Designing a nanobody against a TPM domain-containing protein

The target is a TPM domain-containing protein from Pseudomonadota, possibly one domain of it: MEMRRFVKHLLTPGWWVRRAFRWPDRQAIRNAVATSELSHRGEIRFAAEGPLPLSNLLSGQTTRARATQLFDMLGVGNTREASGVLIYVQLVDRRVEILADHGIADRIAPTEWERICREMEVAFAQGDWRRGALEAIERTTQLLTVHFPGRPGNPNELEDSPRFF

The starting nanobody, numbered sequentially along its chain, is: QVQLQESGGGLVQAGGSLRLSCAASGRTFSIVVMGWFRQAPGTEREFVAAILIRNGTTYYADSVKGRFTISIDKAKNTVYLQMNSLKPEDTAVYYCAAVTMDPNGELYEYWGQGTQVTVSS

In silico complex, binder last:
């Protein structure tokens, strides 16, 4: 665990996530997820987090390990086709992880998800949180539409509302 | 710009105690956190304890909670780690660390050279 990262999380106030994603931004993200799911069979969840919880920080939890934990906690795996996708933003580290369940992960190369994450991080480095989030949803939608196109009667199995921690 | 010098390591029997010291020198007024990490052979460096300079708040790894106590003497710019009820698994090189913040909010970390603690059964 890096000492600088530890201190950065300790010194960042818990309300920081509310400054980065204000109420209209949260609504825009919700609408983008809902609209995205009209074109593909995947189920997208978006989550953003300020400072890590203290116990997770003290254990040296990586951004990817936290994303895996939140994937489970938010029930992203609760779909019939294992079609859940989590977009997770760690605001303090300015890092993004995209985790896809196995029904999707076998058909899309990990480098495609990594490219989207790195592009979001460029926007986040400039403080452009809303734009970065919406672009990530759009690019994730493009991948899912190509590989898992929508069909009539496809249920919406996960909440479209983003989660903020 | 900050130098850290550890002392107090050594060999001790299981159940025993040691007190580590870390004296900071140089531009110490900018230090915001001081703490201890440890590394056993073949493992990654792990967090042990830390103290916020401003308000004295302390943090501990679960493995040492209740046994170790971190404290600071601000007049001497020295942080201490009191290690009680030592176990063989506490055997490691213990490193002192400090983090400074410049006026622009940039963080810089500094490390000591480490002090060996060996706990024999």
């Amino acid at each position: 665990m890096e000492m600088r990262r530890f201190v950065k999380h300790l010194l960042t106030p818990g309300w920081w996530v509310r400054r980065a994603f204000r109420w209209p931004d949260r609504q825009a993200i919700r609408n983008a997820v809902a609209t995205s799911e009209l074109s593909h069979r995947g189920e997208i969840r978006f989550a953003a987090e300020g400072p890590l919880p203290l116990s997770n920080l003290l254990s040296g939890q990586t951004t990817r390990a936290r994303a895996t934990q939140l994937f489970d906690m938010l029930g992203v795996g609760n779909t019939r086709e294992a079609s859940g996708v989590l977009i997770y933003v760690q605001l303090v580290d300015r890092r993004v992880e995209i985790l896809a369940d196995h029904g999707i992960a076998d058909r899309i190369a990990p480098t495609e998800w990594e490219r989207i994450c790195r592009e979001m991080e460029v926007a986040f480095a400039q403080g452009d949180w809303r734009r970065g989030a919406l672009e990530a949803i759009e690019r994730t939608t493009q991948l899912l539409t190509v590989h898992f196109p929508g069909r009539p009667g496809n249920p919406n199995e996960l909440e479209d509302s983003p989660r903020f921690f | 710009q900050v130098q850290l010098q550890e002392s107090g390591g050594g060999l001790v029997q299981a159940g025993g105690s040691l007190r580590l010291s870390c004296a900071a020198s140089g531009r110490t007024f900018s230090i915001v956190v001081m703490g201890w990490f440890r590394q056993a052979p073949g493992t990654e460096r792990e967090f042990v304890a830390a103290i916020l300079i401003r308000n004295g708040t302390t943090y501990y790894a679960d493995s040492v909670k209740g046994r170790f106590t971190i404290s600071i003497d601000k007049a001497k710019n020295t942080v201490y780690l009191q290690m009680n009820s030592l176990k063989p698994e506490d055997t490691a090189v213990y490193y002192c660390a400090a983090v400074t913040m410049d006026p622009n909010g940039e963080l810089y970390e500094y490390w000591g050279q480490g002090t060996q603690v060996t706990v024999s059964s």

All structures and effects on binding described here are inferred by computation, not observed in experiments.

Trial 1 makes the substitution V33→L in the binder's CDR1, and the variant is predicted to bind more tightly than the starting design. Valine rests against the target's helical residues M3 and V7. Leucine keeps both and also reaches F6, although the binder's A50 loses its own contact with F6. The longer side chain probably fills this nonpolar spot more completely. The variant becomes the baseline, the design on which further substitutions are made.

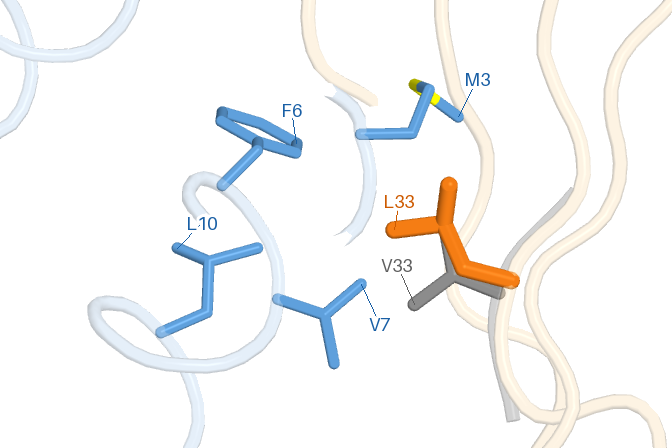
V33→L beside target M3, F6, V7 and L10, with the old side chain in gray, the new one in orange and target residues in blue. Here and below, any dashes link polar atoms that lie close in one sampled model; the text counts only contacts that most of the models share.

Trial 2 combines R54→V in CDR2 with L107→I in CDR3, and the result is expected to be a far weaker binder. In the baseline, the binder's R54 only grazes target L11, while its L107 lies against target R4, V7 and K8. The variant has no reliable modelled placement on the target, so there are no new contacts to compare. Either substitution could be responsible, and both are dropped.

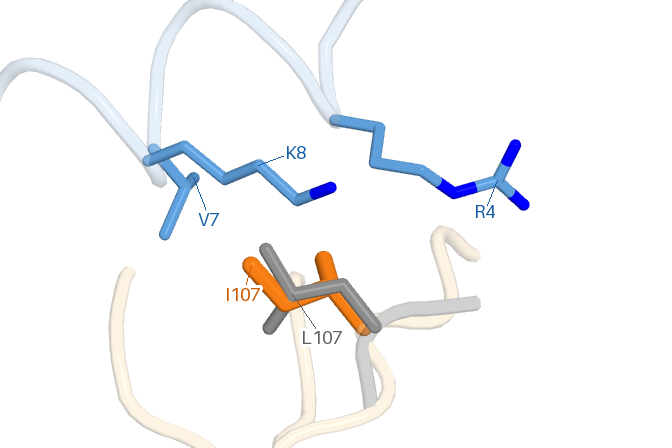
L107→I with target R4, V7 and K8.

Trial 3 pairs N104→D with L107→F, both in CDR3. This design is predicted to bind more weakly. Position 104 has no lasting contact with the target as either residue. Phenylalanine at 107 keeps leucine's contacts with target R4, V7 and K8 and adds L11, so the contacts do not explain the decline. Touching more of the target is no guarantee of improvement, and the baseline stays.

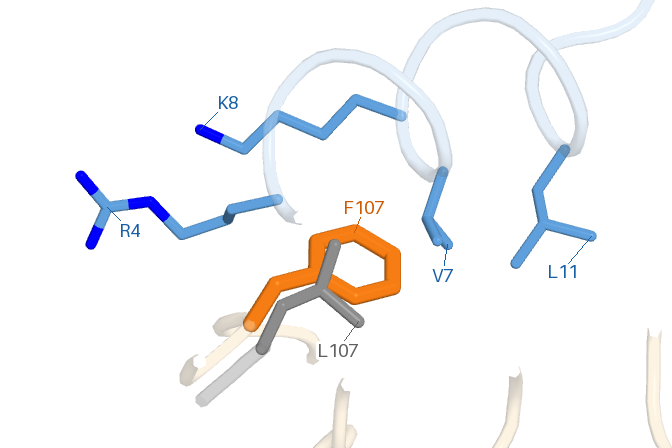
L107→F with target R4, V7, K8 and L11.

With G35→L in CDR1 and Y59→F in CDR2, trial 4 is expected to give a stronger binder. Glycine scarcely reaches target M3, whereas leucine packs against it. Tyrosine at 59 touches target F6, L10 and L54, while phenylalanine, lacking the hydroxyl, keeps only L10.

The whole binder also shifts. Its V32 and L52 gain target L11, its framework residue F47 trades target M1 for L54, and its L33 lets go of M3 and F6. The new position may suit the target's leucines better, but neither substitution can be credited alone. Both enter the baseline.

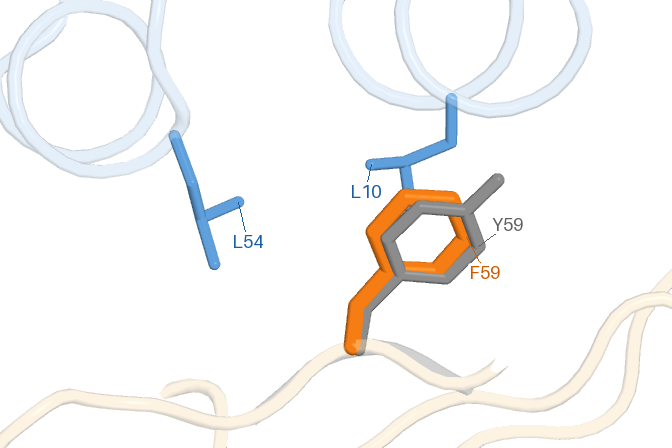
Y59→F with target L10 and L54, the old binder laid onto the new pose.

Trial 5 introduces A50→I in CDR2 and E109→L in CDR3, and the pair is predicted to bind far more weakly. In the baseline, the binder's A50 just brushes target L10, and its E109 rests on target M3. Larger or less polar side chains might seem suited to such neighbours, yet no dependable pose emerges. This trial cannot separate the two effects, and neither substitution is kept.

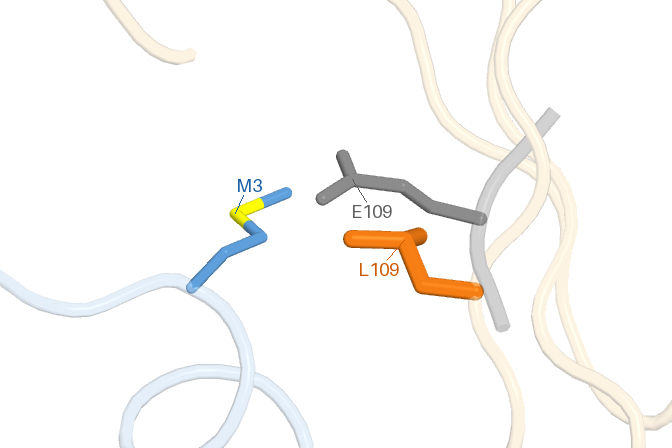
E109→L with target M3.

In trial 6, V32→W in CDR1 yields what is expected to be a far weaker binder. Valine sits against target L11, but with tryptophan the complex cannot be modelled with confidence. The large, rigid indole may not fit where a compact side chain already meets the helix. Valine stays.

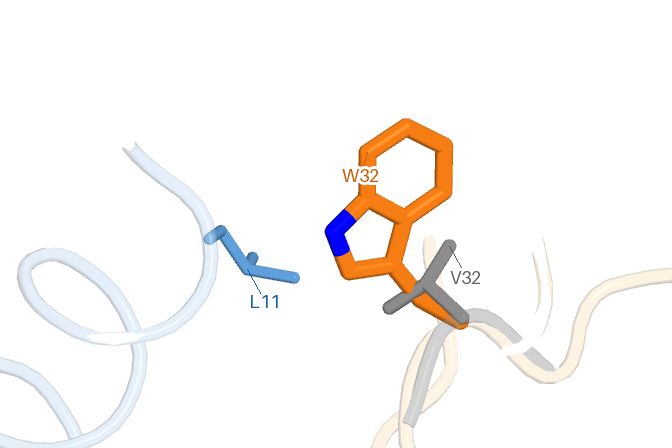
V32→W with target L11, the variant laid onto the earlier design's pose.

Trial 7 makes E109→S alone, and the variant is predicted to bind far more weakly. Glutamate is long enough to lean on target M3, which serine hardly reaches. Elsewhere, the binder's L35 loses M3, its L52 loses target L11, and its E106 loses a salt bridge to target R4. A side chain with some reach at 109 seems to steady the surrounding interface, so glutamate is retained.

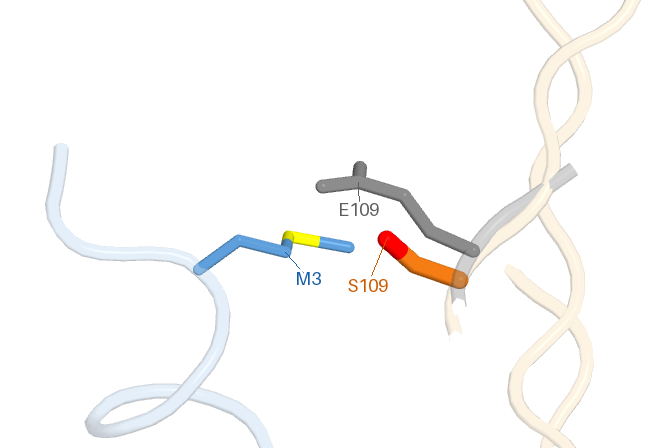
E109→S with target M3.

Trial 8 returns to CDR1 with V32→F. A far weaker binder is expected. Valine's contact with target L11 again gives way to a complex with no trustworthy pose. Phenylalanine is smaller than tryptophan and wholly nonpolar, so the shared difficulty is probably the bulk or shape of an aromatic ring. The baseline is unchanged.

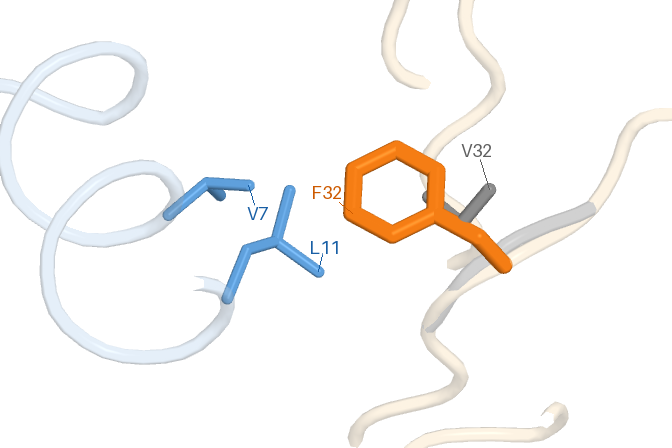
V32→F with target V7 and L11, the variant laid onto the earlier design's pose.

Trial 9 tests A50→I by itself, and this design is predicted to bind far more weakly. Alanine makes only glancing contact with target L10, and isoleucine leaves the binder without a credible placement. A light contact evidently need not mean spare room. This substitution is enough to account for trial 5, which therefore says little about leucine at 109. Alanine stays.

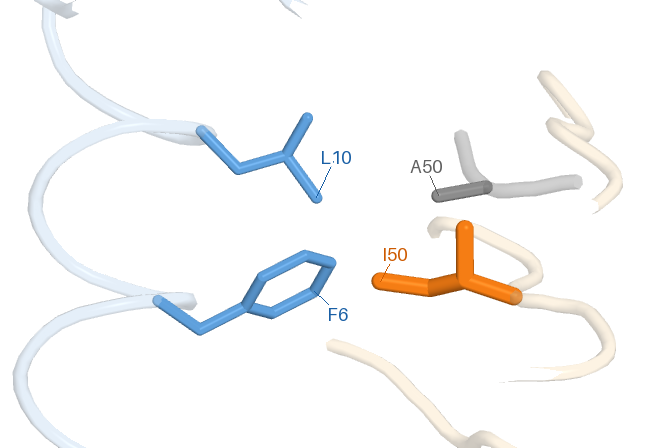
A50→I with target F6 and L10.

Trial 10 shortens two CDR3 side chains through L107→G and E109→T, giving an expected weaker binder. In the baseline, L107 now packs against target V7 and L11, and E109 against M3. The variant adopts a different pose, in which G107 merely skims target L54 and T109 skims L10. Removing side-chain bulk plausibly loosens the loop's hold on the helix, though the effects cannot be separated. Both substitutions are discarded.

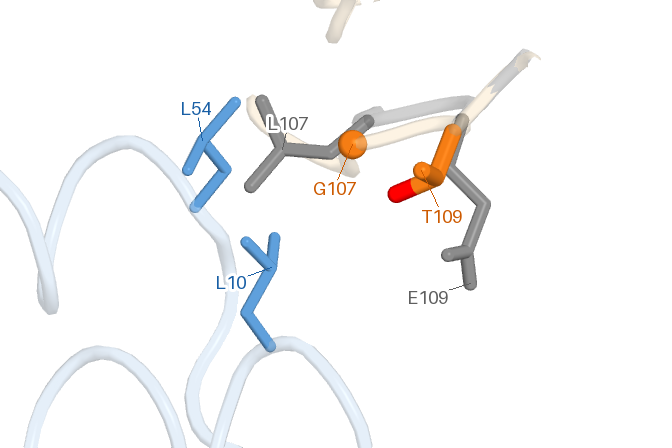
L107→G and E109→T with target L10 and L54, the old binder laid onto the new pose.

After L107→V in trial 11, the design is predicted to bind about as tightly as the baseline. Valine keeps target V7 but no longer reaches L11, and the binder's F47 loses target L54. Those contacts appear dispensable here, and covering V7 may be the main job of position 107. With no clear gain, leucine is kept.

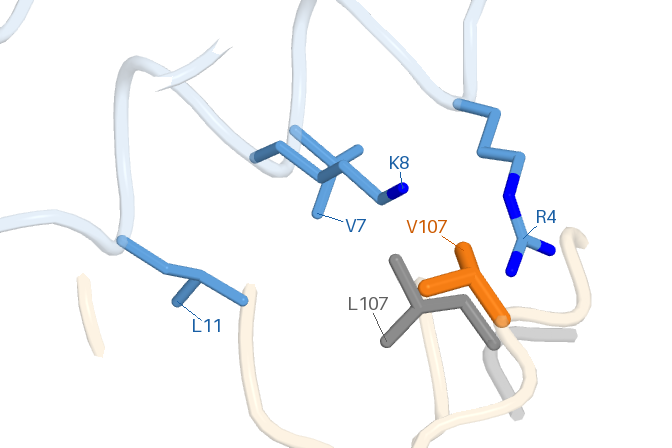
L107→V with target R4, V7, K8 and L11.

Trial 12 joins L33→M in CDR1 to F59→L in CDR2, and the result is expected to be a far weaker binder. Leucine at 33 covers target V7, whereas the more flexible methionine lies against L10 and L11 instead. Position 59 touches target L10 as either residue. Uncovering V7 or losing the flat ring at 59 could each be costly, even though both replacements are hydrophobic. Neither is carried forward.

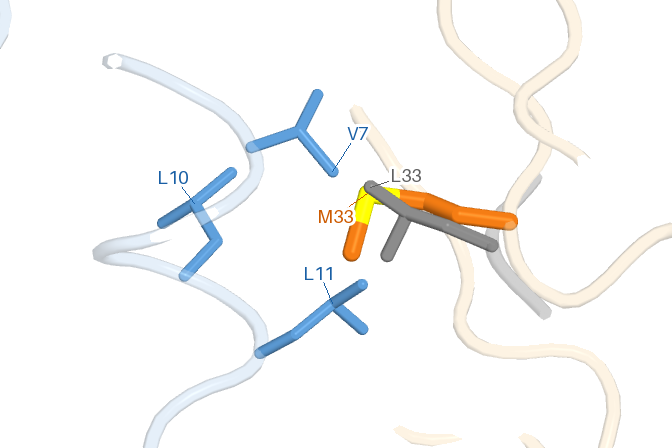
L33→M with target V7, L10 and L11.

Trial 13 makes F29→S in CDR1 and E109→Y in CDR3. The variant is predicted to bind far more tightly. Position 29 has no steady target contact before or after. At 109, glutamate touches only target M3, while tyrosine spans M3 and V7. The binder's L33 also gains target L10, and its L35 loses M3.

A broad ring should suit neighbouring nonpolar side chains on a helix better than a carboxylate does. That makes tyrosine the likelier source of the gain, but an indirect effect of S29 on its loop cannot be excluded. Both substitutions join the baseline.

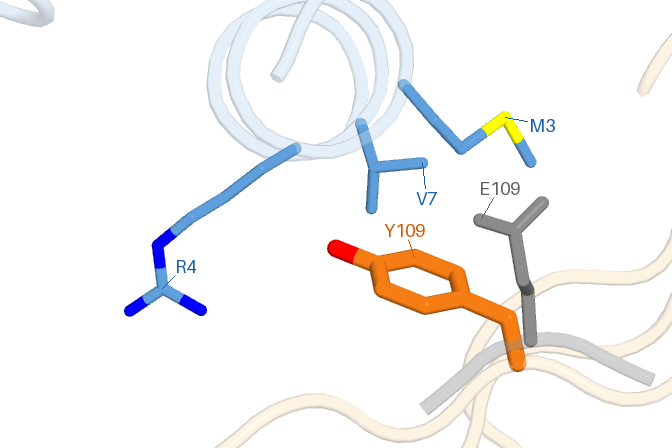
E109→Y with target M3, R4 and V7.

Trial 14 removes the hydroxyl with Y109→F, and the design is expected to be about as strong a binder as the baseline. Phenylalanine keeps target M3 and V7 and adds R4. The backbone of the binder's L107 gains a hydrogen bond to R4, while its L33 loses target L10. The similar outcome suggests that the ring matters more than the hydroxyl. Tyrosine remains.

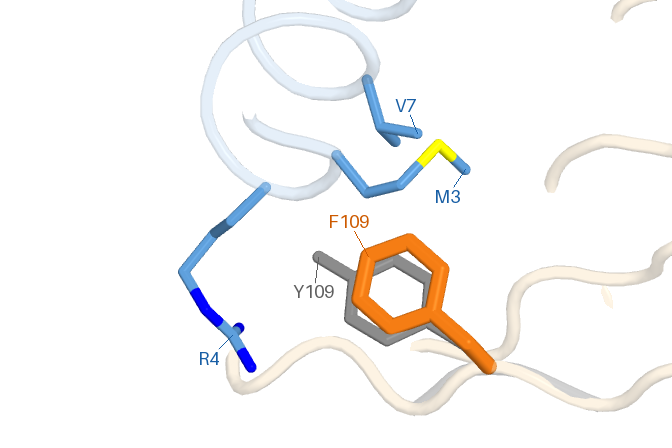
Y109→F with target M3, R4 and V7.

With V32→I in CDR1 and F59→I in CDR2, trial 15 gives a variant predicted to bind far more weakly. Isoleucine at 32 hardly touches target L11, which valine packs against, and the binder's L52 loses L11 too. Isoleucine at 59 keeps target L10 and adds L54, while the binder's A97 gains target M3 and its Y109 gains R4. These additions may fail to offset the poorer coverage of L11. Loss of the ring at 59, shared with trial 12, is another possible cause. Both substitutions are dropped.

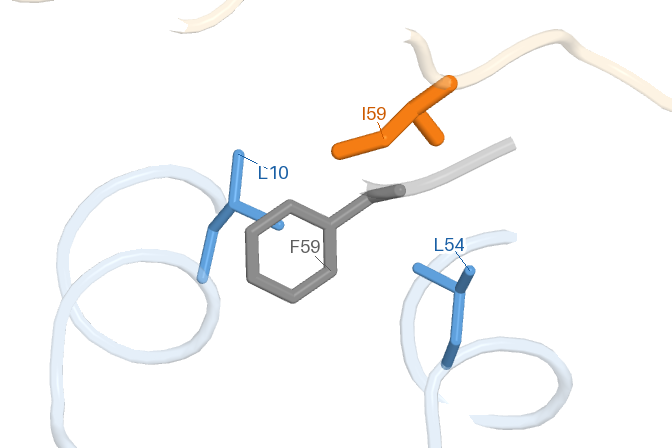
F59→I with target L10 and L54.

The best design overall comes from trial 13 and carries F29→S, V33→L, G35→L, Y59→F and E109→Y. Its interface is modelled with confidence, and it is predicted to bind far more tightly than the starting nanobody.

Its sequence is: QVQLQESGGGLVQAGGSLRLSCAASGRTSSIVLMLWFRQAPGTEREFVAAILIRNGTTFYADSVKGRFTISIDKAKNTVYLQMNSLKPEDTAVYYCAAVTMDPNGELYYYWGQGTQVTVSS

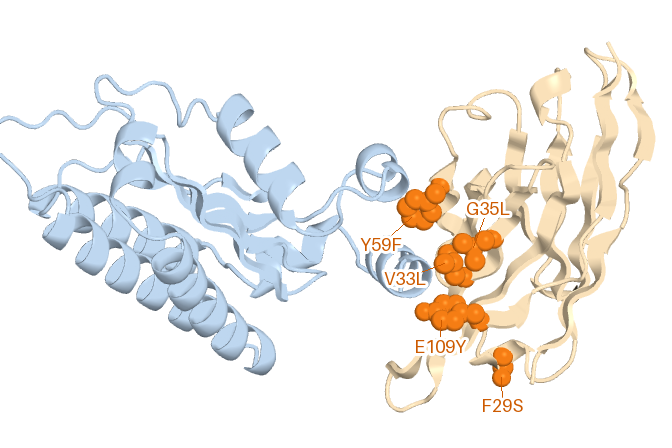
The whole final complex, with the target in pale blue, the binder in pale orange and side chains that differ from the start as orange spheres.

The predictions favor a binder that covers the nonpolar helical face formed by target M3, F6, V7, L10 and L11, along with nearby L54 and L58. The binder's Y109 and framework residues F37 and W111 meet M3, and its L33, V99, L107 and Y109 surround V7. Its L33 and F59 cover L10, its V32 and L52 cover L11, and its F47 lies against F6, L54 and L58. Alongside this packing, the binder's E106 forms a salt bridge with target R4.

Within the binder, the predictions favor an aromatic ring at 109, either tyrosine or phenylalanine, and leucine at 33. Position 107 accepts leucine or valine. Phenylalanine at 59 and leucine at 35 are supported only as a pair, and both designs with an aliphatic residue at 59 fare poorly, though each carries a second substitution. Positions 32 and 50 appear to need small side chains, valine and alanine respectively. The substitutions to avoid are aromatic rings at 32, isoleucine at 50 and serine at 109. On this target, the predictions favor hydrophobic side chains sized to their particular positions over bulk added wherever a contact looks light.